Researcher: The target is a DUF1844 domain-containing protein from the Bacteroidota/Chlorobiota group: MEKVNELFKSLVYSFHFQTMMNLGKIKNPVSDKIEKDLNAAEMSIDILEMLKTKTAGNLDESEVRFLDAVLTEVRMNYASEKSKPEEITDSGKEEEKNT

The starting nanobody, numbered sequentially, is: QVQLVESGGGLVQAGASLRLSCAASGSDSDFLVLSMGWYRQAPGKQRELVAAILVYPNEINYADSVKGRFTISRDRAKNMVYLQMNSLKPEDTAVYYCNFIYFYNDILRESWGQGTQVTVSS

Where does it sit?

Modeller: Across the target's helical face around Y13, H16 and F17, and a loop including I26, P29, V30 and D32. Structures and outcomes here are computed by prediction, not measured.

Researcher: Do Y56F and D106G make it a weaker binder?

Modeller: Not weaker, just equivalent in prediction, so the start remains the running best. In CDR2, F56 retains tyrosine's contacts with target S14, F15 and Q18. In CDR3, G106 gives up a hydrogen bond to target Y13, which appears dispensable.

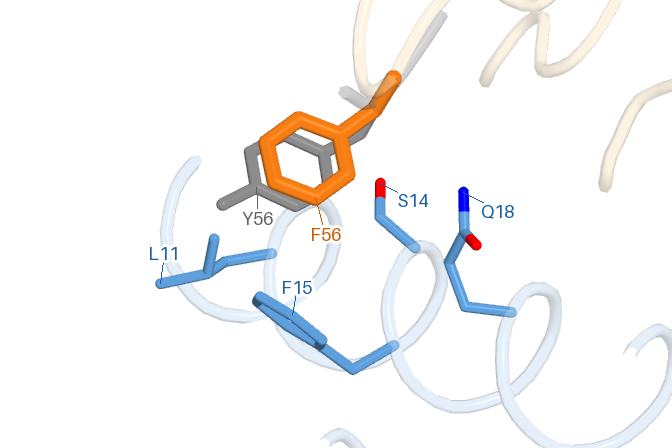
Y56F near target S14, F15 and Q18, with the old side chain gray, the new orange and target residues blue. Here and below, any dashes link polar atoms that lie close in one sampled model; a bond that most other predictions lack is treated as absent in the text.

Researcher: After L54V and F103W, does it bind more or less avidly?

Modeller: Apparently neither in the model, and both are dropped. The shorter V54 in CDR2 stays against target F17, trading M21 for P29 and V30. W103 in CDR3 covers target Y13 and H16, as phenylalanine did.

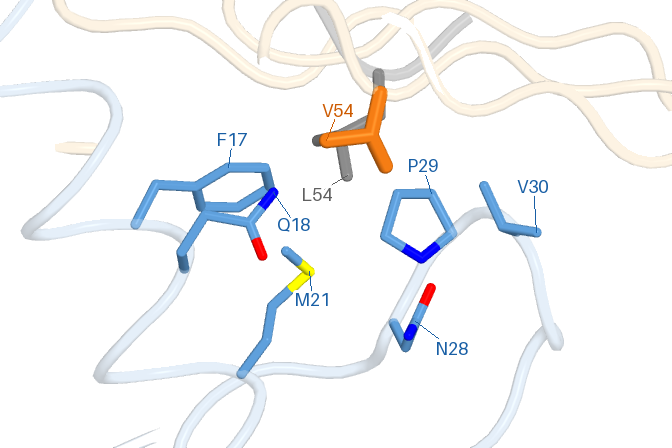
L54V near target F17, M21, P29 and V30.

Researcher: Would I101A and D106F hurt how it sticks?

Modeller: Yes, they're predicted to hurt badly, and are discarded. No reliable pose emerges. Alanine may remove CDR3's hydrophobic support for target F17 and P29, or phenylalanine may fit poorly beside Y13.

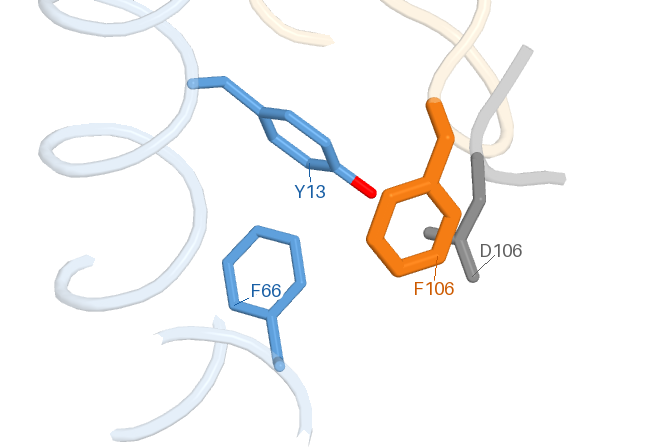
D106F near target Y13 and F66.

Researcher: Do A52K and Y56R weaken binding?

Modeller: Yes, greatly, by prediction, so neither stays. The binder has no convincing placement. CDR2's A52 only grazed target P29 and V30, while Y56 lay against S14 and F15. Long, charged side chains may suit these uncharged surfaces poorly.

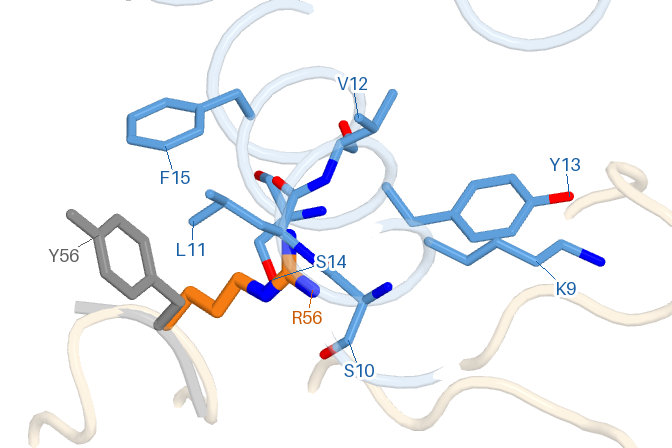
Y56R laid onto the earlier pose, near target S14 and F15.

Researcher: With S35M and D106W, is it more or less avid?

Modeller: Far less, the model suggests, and we keep the start. The pose becomes uncertain. Both mutations add bulk, in CDR1 against target P29 and in CDR3 beside Y13, so either could crowd the interface.

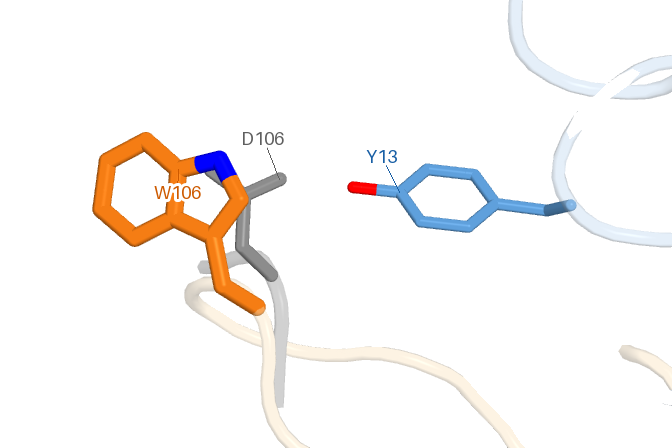
D106W laid onto the earlier pose, near target Y13.

Researcher: Would L54Y and D106L hurt?

Modeller: Yes, a large loss is predicted, with no dependable pose, and both go. Tyrosine brings a hydroxyl toward the target's hydrophobic F17 and M21. This is also another setback involving a hydrophobic residue at binder position 106, though never alone.

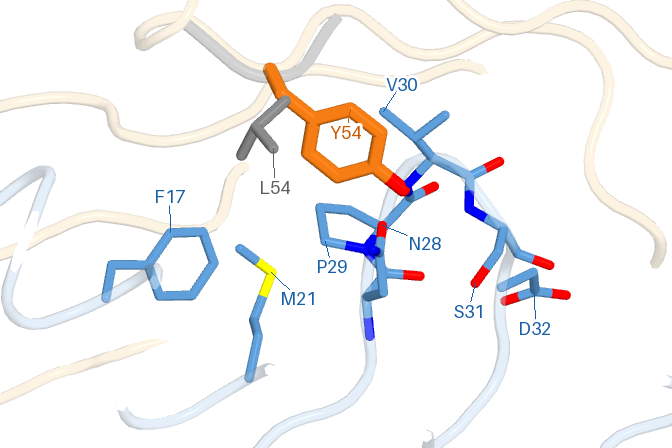
L54Y laid onto the earlier pose, near target F17, M21 and P29.

Researcher: Might L34Q and F103H make a weaker binder?

Modeller: Much stronger, in fact, by prediction; this becomes the running best. Q34 in CDR1 leaves target Y13 but keeps F17. H103 still meets Y13 and now hydrogen-bonds to H16, which phenylalanine's side chain cannot do. Binder I101 also gains target I26 and K27, and L108 gains H16. The pair may seat CDR3 better, but the credit can't be divided.

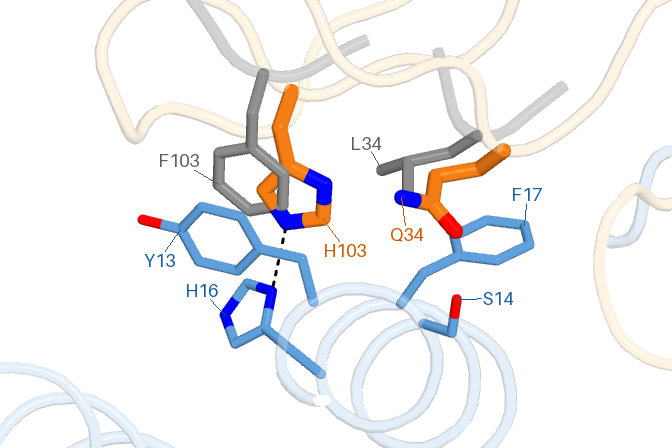
F103H and L34Q near target Y13, H16 and F17.

Researcher: After I101Y and H103Y, is binding more or less avid?

Modeller: Predicted binding looks unchanged, so neither is kept. Y101 holds target F17 and P29 but loses I26 and K27. Y103 preserves a hydrogen bond to H16 and adds one to F17's backbone. Gains and losses may cancel.

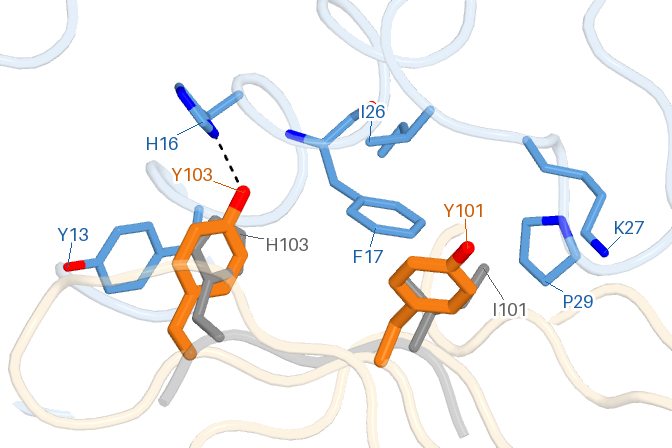
I101Y and H103Y near target H16, F17 and P29.

Researcher: Would L108Q hurt its grip?

Modeller: Yes, severely in the prediction, so leucine stays. This CDR3 residue packed against target H16, F17, M20 and I26; glutamine keeps only F17, and binder H103 loses its hydrogen bond. That largely hydrophobic patch seems to need a nonpolar partner.

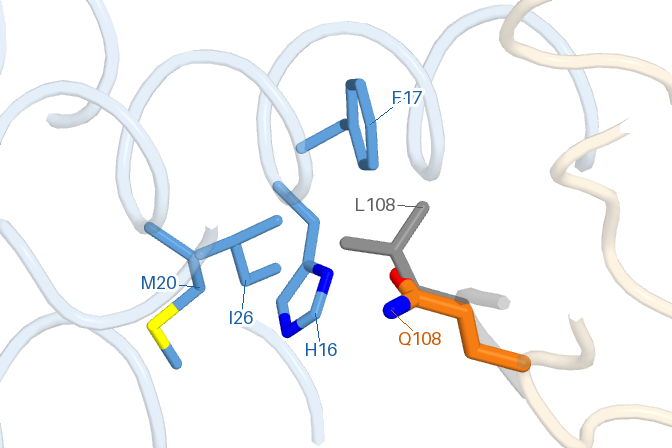
L108Q near target H16, F17, M20 and I26.

Researcher: Do P57S and L108S weaken it?

Modeller: Yes, it's predicted to be far weaker, and both are rejected. No trustworthy pose remains. CDR2's P57 only brushed target Q18, though it may shape its loop. Given the previous step, losing L108 could be explanation enough.

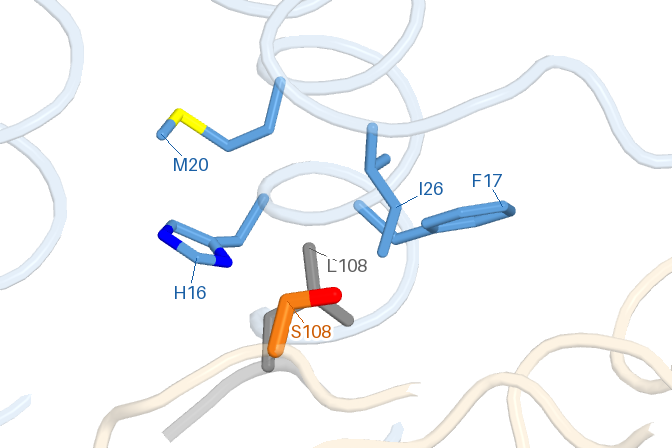
L108S laid onto the earlier pose, near target H16, F17, M20 and I26.

Researcher: After Q34L and A52W, does it bind more or less avidly?

Modeller: Much less avidly in the model, so the running best stands. L34 regains target Y13, and W52 presses on P29 and V30. But binder L32 loses Y13, S35 loses P29 and Y56 loses F15, suggesting that the new contacts displace others.

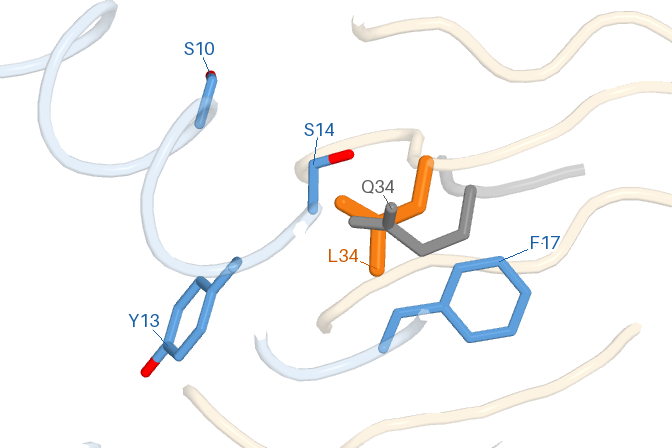
Q34L near target Y13 and F17.

Researcher: Would L32F hurt?

Modeller: No, it's predicted to help, and it joins the running best. This CDR1 position touches target K9, S10 and Y13 before and after. The broader, flat ring may cover them more fully.

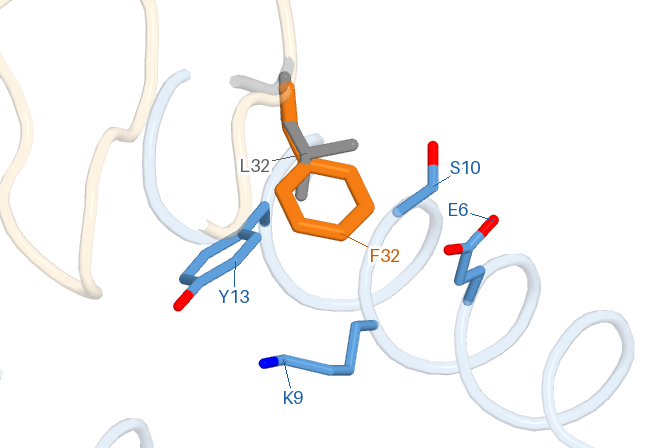
L32F near target K9, S10 and Y13.

Researcher: Does N105S make a weaker binder?

Modeller: Just an equivalent one, as modelled, and it isn't adopted. Neither side chain at this CDR3 position makes lasting contact with the target.

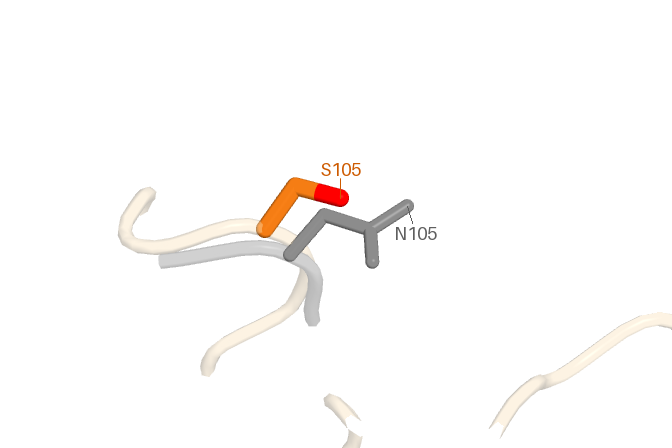
N105S, with no target residue close enough to draw.

Researcher: With S35T and D106E, is it more or less avid?

Modeller: Neither, by prediction, so both are set aside. T35 adds target F17 to its P29 contact. The longer E106 loses the hydrogen bond to target Y13, and framework Y39 lets go of target K27 and D32, perhaps offsetting any gain.

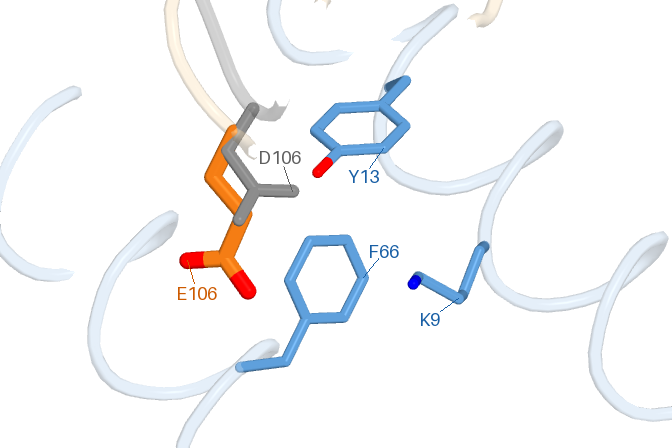
D106E near target K9, Y13 and F66.

Researcher: Would Q34L and L54I hurt how it sticks?

Modeller: Yes, a steep drop is predicted, and neither is retained. L34 again picks up target Y13, while I54 swaps F17 for M21. Binder F32 loses target K9, and Y39 loses target D32. Both steps restoring L34 fare badly, which points toward glutamine there without isolating it.

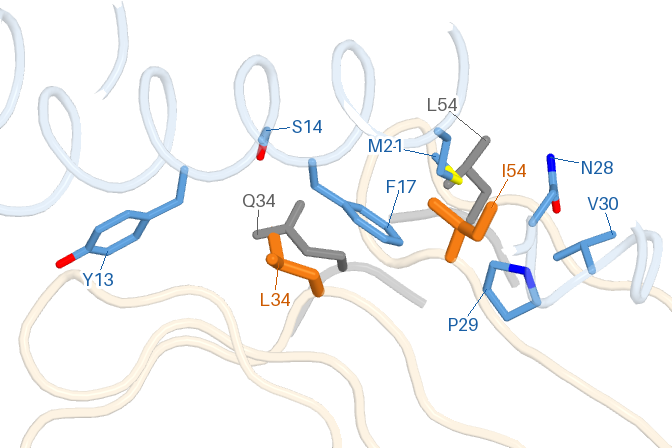
L54I and Q34L near target Y13, F17 and M21.

Researcher: Do L54F and Y56F make it weaker?

Modeller: Stronger, the model predicts, and both enter the running best. F54 adds target M21 while keeping F17, P29 and V30, bridging helix and loop. F56 keeps target S14 and F15, losing the backbone hydrogen bond to Q18 but gaining L11. Y56F changed little alongside D106G, so F54 may matter more, though it is never tested alone.

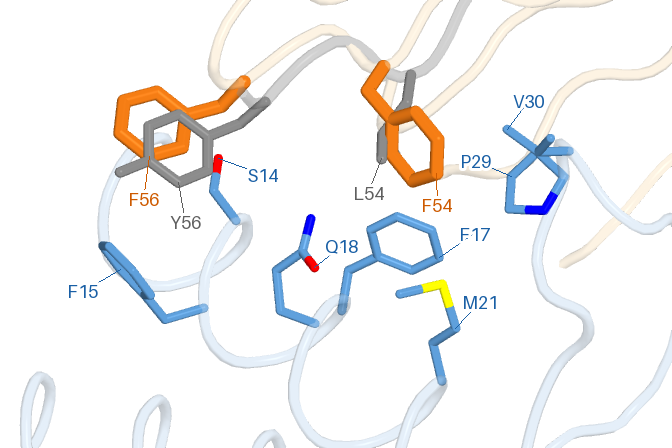
L54F and Y56F near target F15, F17, M21 and P29.

Researcher: Which design is best overall?

Modeller: That one, predicted to bind far better than the start, with a confidently modelled interface. It carries L32F, L34Q, L54F, Y56F and F103H: QVQLVESGGGLVQAGASLRLSCAASGSDSDFFVQSMGWYRQAPGKQRELVAAIFVFPNEINYADSVKGRFTISRDRAKNMVYLQMNSLKPEDTAVYYCNFIYHYNDILRESWGQGTQVTVSS

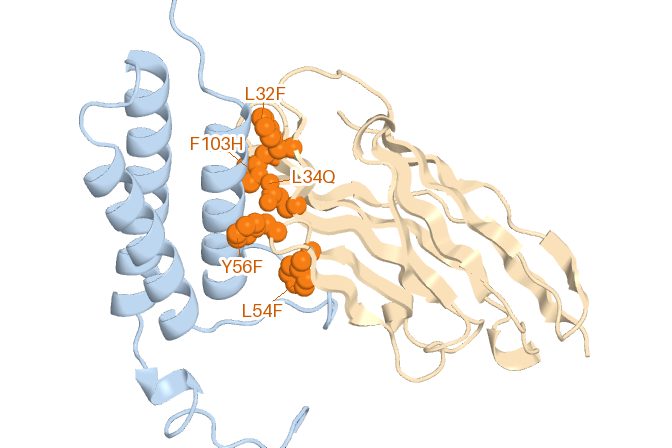
The final complex, with the target pale blue, the binder pale orange and changed side chains as orange spheres.

Researcher: What does this target want from a binder?

Modeller: The predictions favor hydrophobic cover around target F17, from binder F54, I101 and especially L108. They favor phenylalanine at binder position 32, against target K9, S10 and Y13, and an aromatic ring at 56, against S14 and F15. Polar Q34 works together with H103, a ring that can hydrogen-bond to target H16. At the edges, binder D30 and D106 form salt bridges with target K9, E110 with K27, and R47 with target D32, though their value isn't isolated.

Above all, the predictions argue against a polar residue at binder position 108. With less certainty, since these mutations came in pairs, they disfavor leucine at 34, large hydrophobic residues at 106, bulk at 35 or 52, arginine at 56, alanine at 101, and tyrosine or isoleucine at 54.